# Side-chain swaps in a minibinder against a DUF306 domain

A site made of β-strands and their flanking loops poses a mixed chemical problem. A binder must cover nonpolar side chains, pair with exposed backbone groups and accommodate nearby charges, all with one surface. The target here is a DUF306 domain-containing protein from Sebaldella, and the binder is a 67-residue minibinder. All structures and binding outcomes are computed predictions, with nothing measured.

Target sequence: MKKFFLAAISVFFLFSCSNTTTLQNNGATGTGTTVKQKDIADTSWKLTAISGEKITPKMMNGQEVGVITLDITADKISGSAGVNRYFGTYTLNGKNITLSGMGSTRMMGPQDLMEKESKYLSALGNVTGFEFKDNNTLVLKAGADTLTFTKVK

Starting binder: MKKTYQVTAKSDDGKPIKLDIDGKEIIYDNIEDAKEAAKKLKKKYGFDNLQIIENYPDGTIRVVYEL

In the starting model, binder residues 17 to 22 run alongside target residues 102 to 107, while the end of the binder's first helix and the following loop lie over target Phe87 and its neighbors. Each trial alters the running best, initially the starting binder.

## The helix end and surrounding loops

Trial 1 puts aspartate in place of binder Glu25, which forms a salt bridge with target Arg106, and tyrosine in place of binder Phe47, which rests on target Phe87. In comparison to the running best, this binder shows a large loss of predicted affinity. No reliable pose emerges. A shortened acid or a hydroxyl in a nonpolar contact could each be responsible.

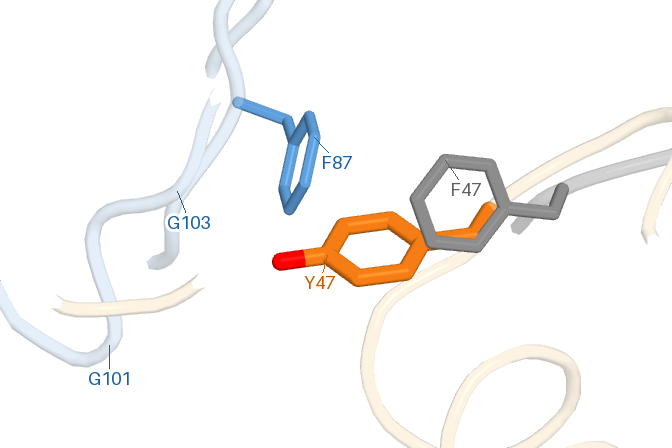
Tyrosine in place of binder Phe47 near target Phe87, Gly101 and Gly103, with the old side chain gray, the new one orange and target residues blue. Each close-up shows one of several predicted models, with close polar atoms joined by dashes; the text counts only contacts that most of the models share.

Trial 2 combines tyrosine in place of binder Asp22, whose backbone hydrogen-bonds to target Met102, with asparagine in place of binder Tyr45. That tyrosine lies against target Phe87, Gly88 and Gly101 and hydrogen-bonds to the Gly101 backbone. Carrying both swaps, the modelled complex appears far less stable than the running best. Its arrangement is uncertain, and the two effects cannot be separated.

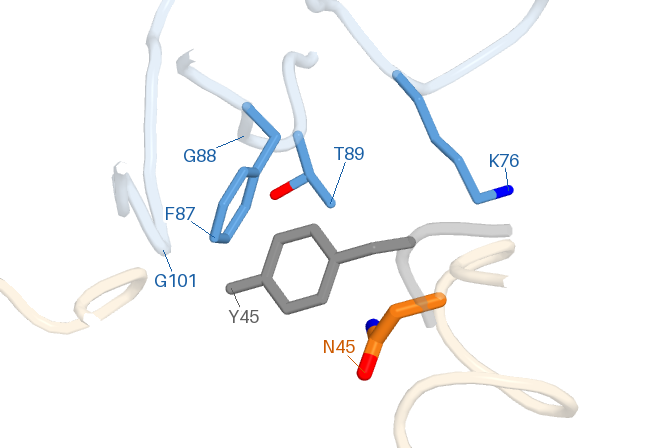
Asparagine in place of binder Tyr45, with target Phe87, Gly88 and Gly101.

Trial 3 tests aspartate alone in place of binder Tyr45, the ring covering target Phe87 and the glycines. The change sharply decreases predicted affinity, leaving no dependable pose. A short, charged side chain probably cannot cover this surface and is costly to shield from water.

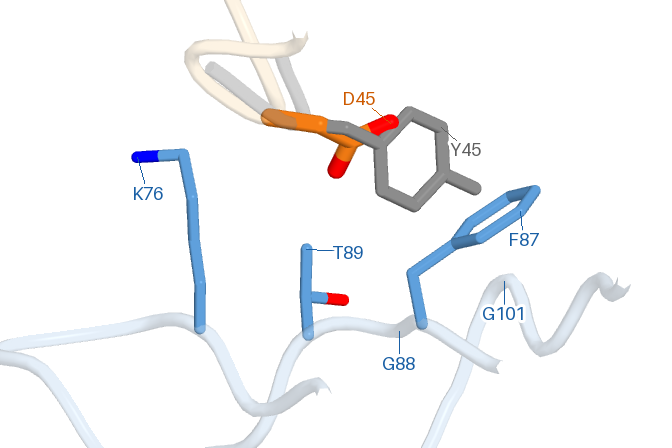
Aspartate in place of binder Tyr45, with target Phe87, Gly88 and Gly101.

Trial 4 places glutamate in place of binder Lys18, which leans on target Arg106 and shares a backbone hydrogen bond with it. The binder is now predicted to bind less readily. The hydrogen bond survives, but the packing goes and no salt bridge replaces it. An opposite charge near arginine does not guarantee a useful pairing.

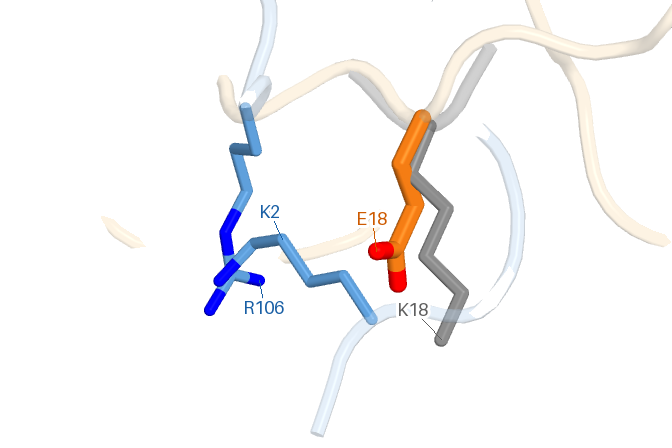
Glutamate in place of binder Lys18, with target Lys2 and Arg106.

Trial 5 introduces glutamine in place of binder Phe47, a partner of target Phe87. Against the running best, the variant shows a large loss of computed affinity. It has no well-defined pose, and the likely difficulty is a polar amide facing a nonpolar ring.

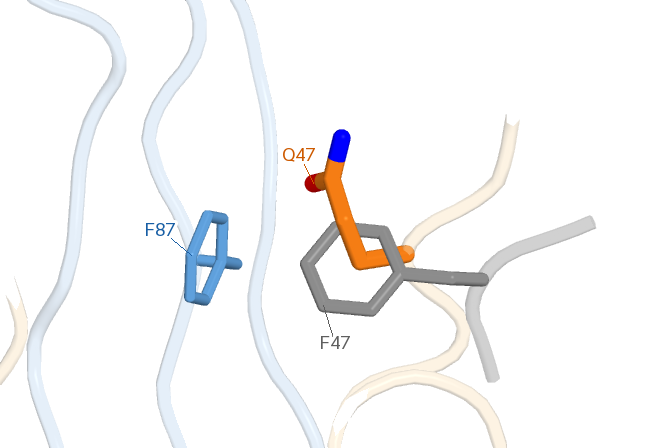
Glutamine in place of binder Phe47, with target Phe87.

Trial 6 has alanine in place of binder Tyr45, which spans target Phe87, Gly88 and Gly101. The predicted complex appears less stable, and its geometry is unsettled. Although alanine adds no charge, a methyl group presumably reaches too little of the surface that the ring covers.

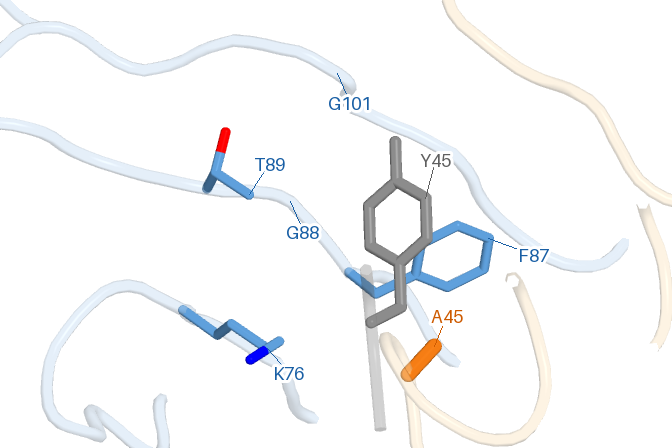
Alanine in place of binder Tyr45, with target Phe87, Gly88 and Gly101.

## The arginine and glycine contacts

Trial 7 pairs valine in place of binder Asp20 with asparagine in place of binder Asp22. Their backbones bond to target Ser104 and Met102, respectively, and Asp20 also packs and forms a salt bridge with target Arg106. Together the swaps leave predicted affinity about the same, and neither is kept. The backbone bonds persist and Val20 lies against Arg106, although the salt bridges from binder positions 20 and 25 both vanish. Backbone pairing and packing may matter more here than charge.

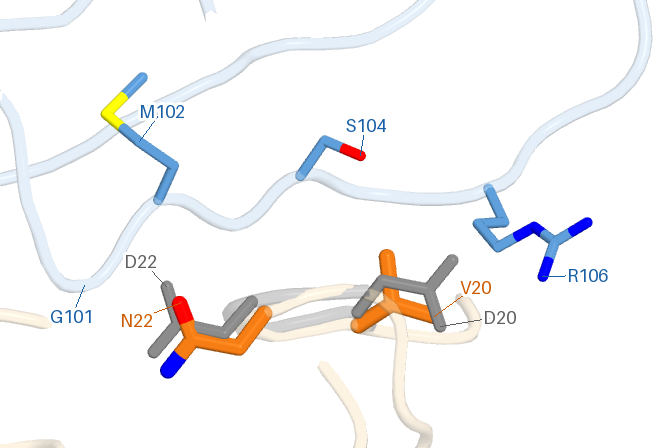
Valine and asparagine in place of binder Asp20 and Asp22, with target Met102, Ser104 and Arg106.

Trial 8 uses phenylalanine in place of binder Tyr45, removing the hydroxyl from the residue that hydrogen-bonds to target Gly101. The binder is expected to bind less readily. The new ring touches target Lys76, Phe87, Gly88 and Thr89 but loses all contact with Gly101. This suggests that the hydroxyl anchors the ring to the target backbone.

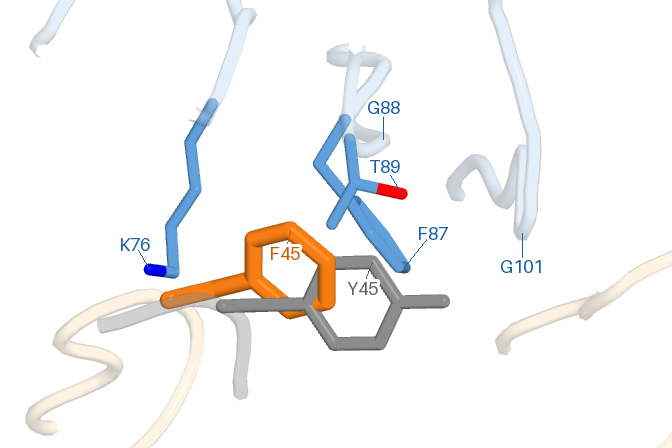
Phenylalanine in place of binder Tyr45, with target Lys76, Phe87, Gly88, Thr89 and Gly101.

Trial 9 sets valine in place of binder Glu25, a salt-bridge partner of target Arg106. Relative to the running best, the binder loses predicted affinity. Val25 touches the arginine but cannot pair with its charge. Since the same bridge disappears in trial 7 with no net cost, its loss may be only part of the explanation.

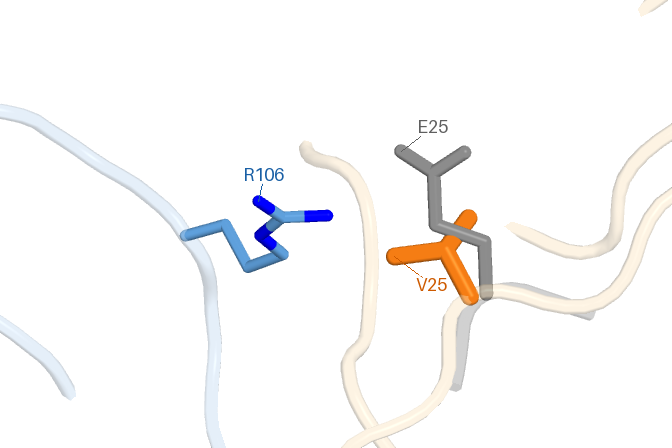
Valine in place of binder Glu25, with target Arg106.

## The helix body and the strand edge

Trial 10 puts isoleucine in place of binder Leu41, a helix residue with no consistent target contact. The modelled complex appears more stable, and this design becomes the running best. Ile41 makes no lasting contact either, but the pose shifts. The contacts do not explain the gain, which may arise from altered packing within the binder.

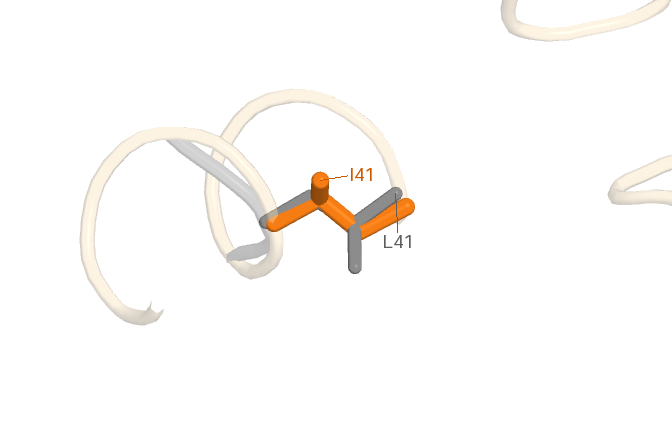
Isoleucine in place of binder Leu41, with no target residue close enough to be drawn.

Trial 11 tries aspartate in place of binder Lys18, which now meets target Arg106 only through a backbone hydrogen bond. The swap decreases predicted affinity. In a shifted pose, Asp18 keeps that bond and packs against the arginine, so lost contacts are not the explanation. As with glutamate, the acid forms no salt bridge.

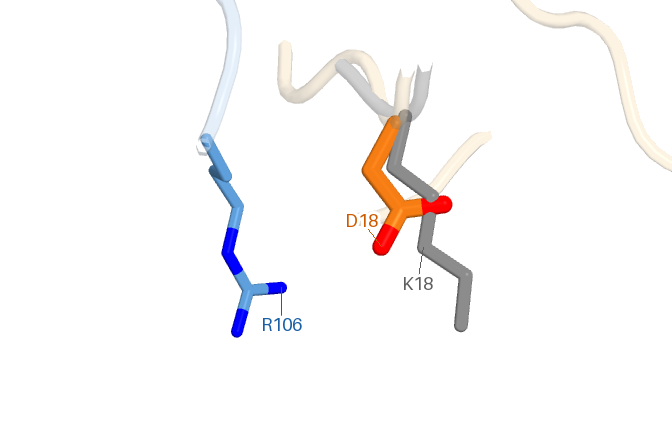
Aspartate in place of binder Lys18, with target Arg106.

Trial 12 installs tryptophan in place of binder Asp22, the backbone partner of target Met102. The binder is now predicted to bind far less readily. Trp22 retains the hydrogen bond and lies against target Ser100, Gly101 and Met102, while the pose moves. Its bulk may disturb the wider fit, so added contact need not help.

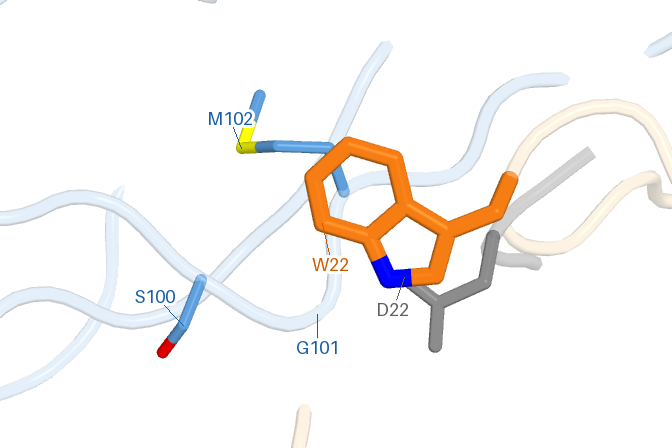
Tryptophan in place of binder Asp22, with target Ser100, Gly101 and Met102.

Trial 13 has lysine in place of binder Leu19, a strand residue resting on target Thr105. Compared with the running best, the binder shows a large loss of computed affinity. No credible pose remains, plausibly because a charge enters a position suited to nonpolar packing.

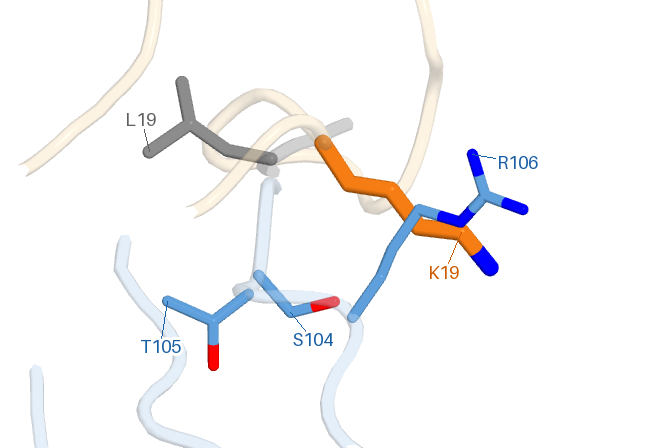
Lysine in place of binder Leu19, with target Ser104, Thr105 and Arg106.

Trial 14 tests threonine in place of binder Leu19, at the same contact with target Thr105. The predicted complex appears much less stable and again lacks a reliable pose. Threonine generally suits strands, but is probably too short and polar for this space.

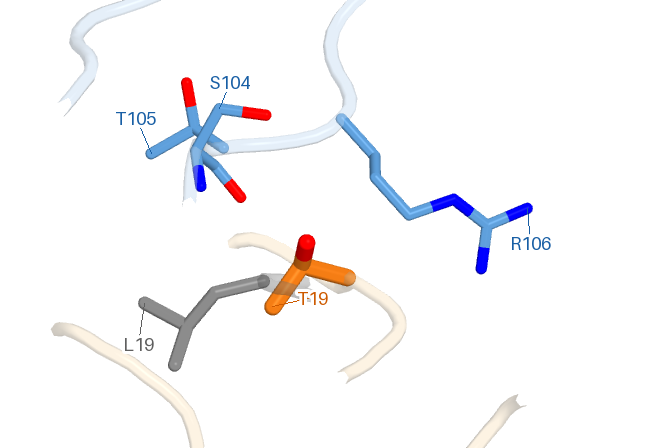
Threonine in place of binder Leu19, with target Ser104, Thr105 and Arg106.

Trial 15 introduces tryptophan in place of binder Asp20, which bonds to the backbone of target Ser104 and both packs and pairs its charge with Arg106. The change lowers predicted affinity. Trp20 keeps the backbone bond and packing but gives up the salt bridge. Valine makes the same contacts in trial 7 without a net loss, so the bulky indole may be the problem.

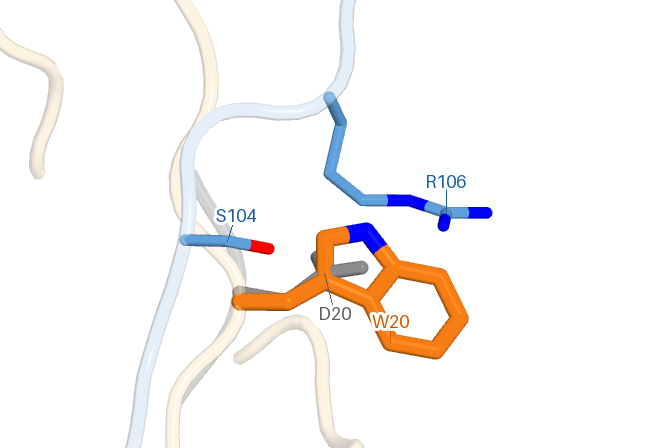
Tryptophan in place of binder Asp20, with target Ser104 and Arg106.

## Around target Phe87

Trial 16 places leucine in place of binder Phe47, which sits against target Phe87. The binder is expected to bind more readily and becomes the running best. Leu47 preserves the contact, and as the pose shifts, binder Tyr45 reaches target Thr89 while binder Asp20 stops packing on target Arg106. A smaller side chain that remains nonpolar may let the helix end settle better.

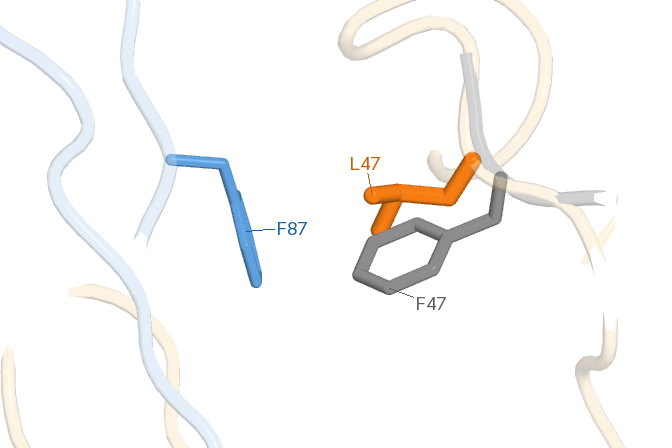
Leucine in place of binder Phe47, with target Phe87.

Trial 17 combines methionine in place of binder Leu19, now touching target Phe87, with valine in place of binder Asp20, which has a backbone bond to target Ser104 and a salt bridge to Arg106. The binder shows a gain in predicted affinity over the running best, and both swaps are carried forward. The pose moves again, with Met19 against Phe87 and Val20 keeping the backbone bond while trading the salt bridge for packing on Arg106. Better nonpolar fit is a plausible cause, but neither swap can be credited alone.

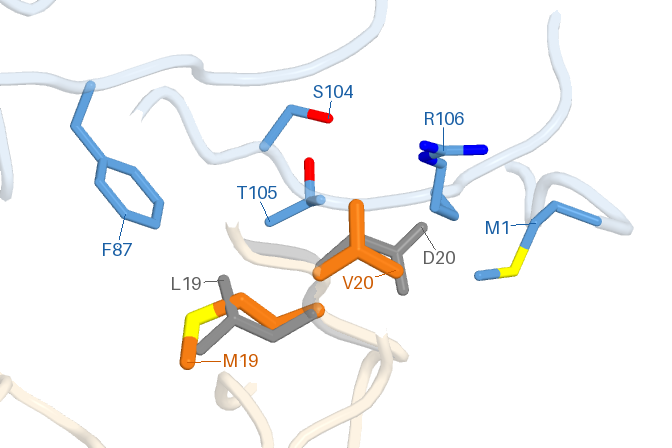
Methionine and valine in place of binder Leu19 and Asp20, with target Phe87, Ser104, Thr105 and Arg106.

Trial 18 puts proline in place of binder Gly46, a loop residue that only grazes target Lys76. The modelled complex appears less stable. Pro46 packs against Lys76, but binder Tyr45 loses its contact with target Thr89. Proline's constrained backbone may distort the turn that positions the tyrosine.

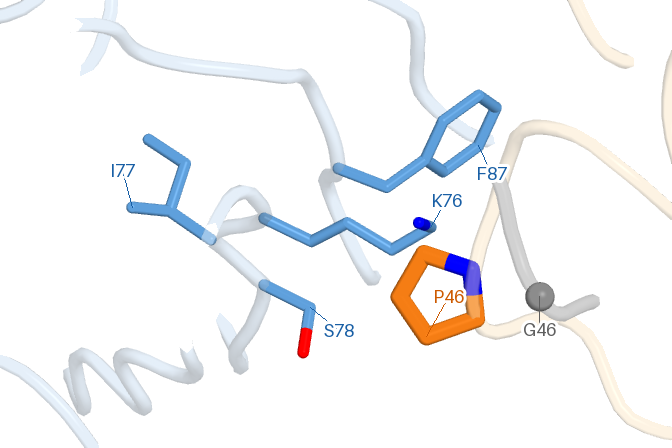
Proline in place of binder Gly46, with target Lys76, Ile77, Ser78 and Phe87.

Trial 19 joins tyrosine in place of binder Lys18, which packs and backbone-bonds with target Arg106, to leucine in place of binder Tyr45, which covers target Phe87, Gly88, Thr89 and Gly101 and hydrogen-bonds to the last. The pair greatly decreases predicted affinity, and no trustworthy pose results. Earlier trials make the loss of Tyr45 a likely contributor, though position 18 may share the responsibility.

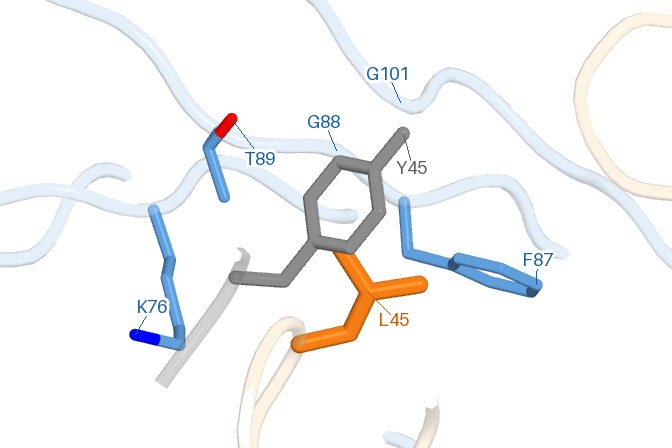
Leucine in place of binder Tyr45, with target Phe87, Gly88, Thr89 and Gly101.

## The interface as a whole

The overall best is the design from trial 17, carrying Met19, Val20, Ile41 and Leu47. It is predicted to bind far better than the starting binder, with a confidently modelled interface.

Final binder: MKKTYQVTAKSDDGKPIKMVIDGKEIIYDNIEDAKEAAKKIKKKYGLDNLQIIENYPDGTIRVVYEL

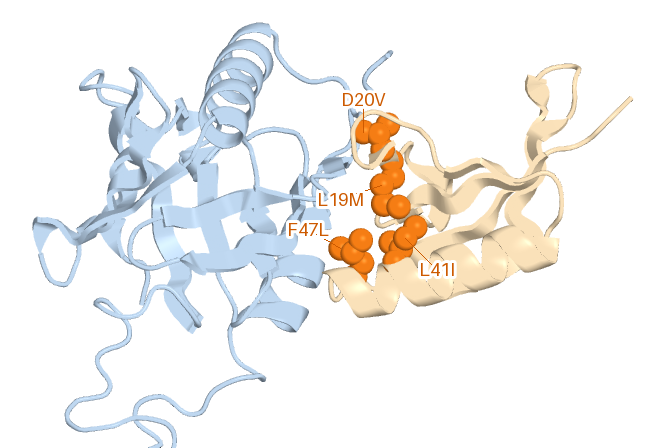
The final complex, with the target pale blue, the binder pale orange and side chains that differ from the start as orange spheres.

The predictions favor a binder that pairs its backbone with target Met102, Ser104 and Arg106 through positions 22, 20 and 18, and surrounds target Phe87 with nonpolar side chains at 19, 21 and 47. Methionine or leucine suits position 19, and leucine is preferred at 47. Position 45 calls for tyrosine, whose ring covers the surface and whose hydroxyl apparently bonds to target Gly101. Binder Ile17 and Lys44, both untested, add packing on target Thr105 and Met107 and on Thr89, respectively.

The models also favor isoleucine at binder position 41 and keeping Lys18, Glu25 and Gly46. Compact valine is accommodated at 20, and the best design has no salt bridge to target Arg106. They disfavor polar side chains at 19 and 47, acids at 18, tryptophan at 20 or 22, proline at 46, and every tested replacement for Tyr45.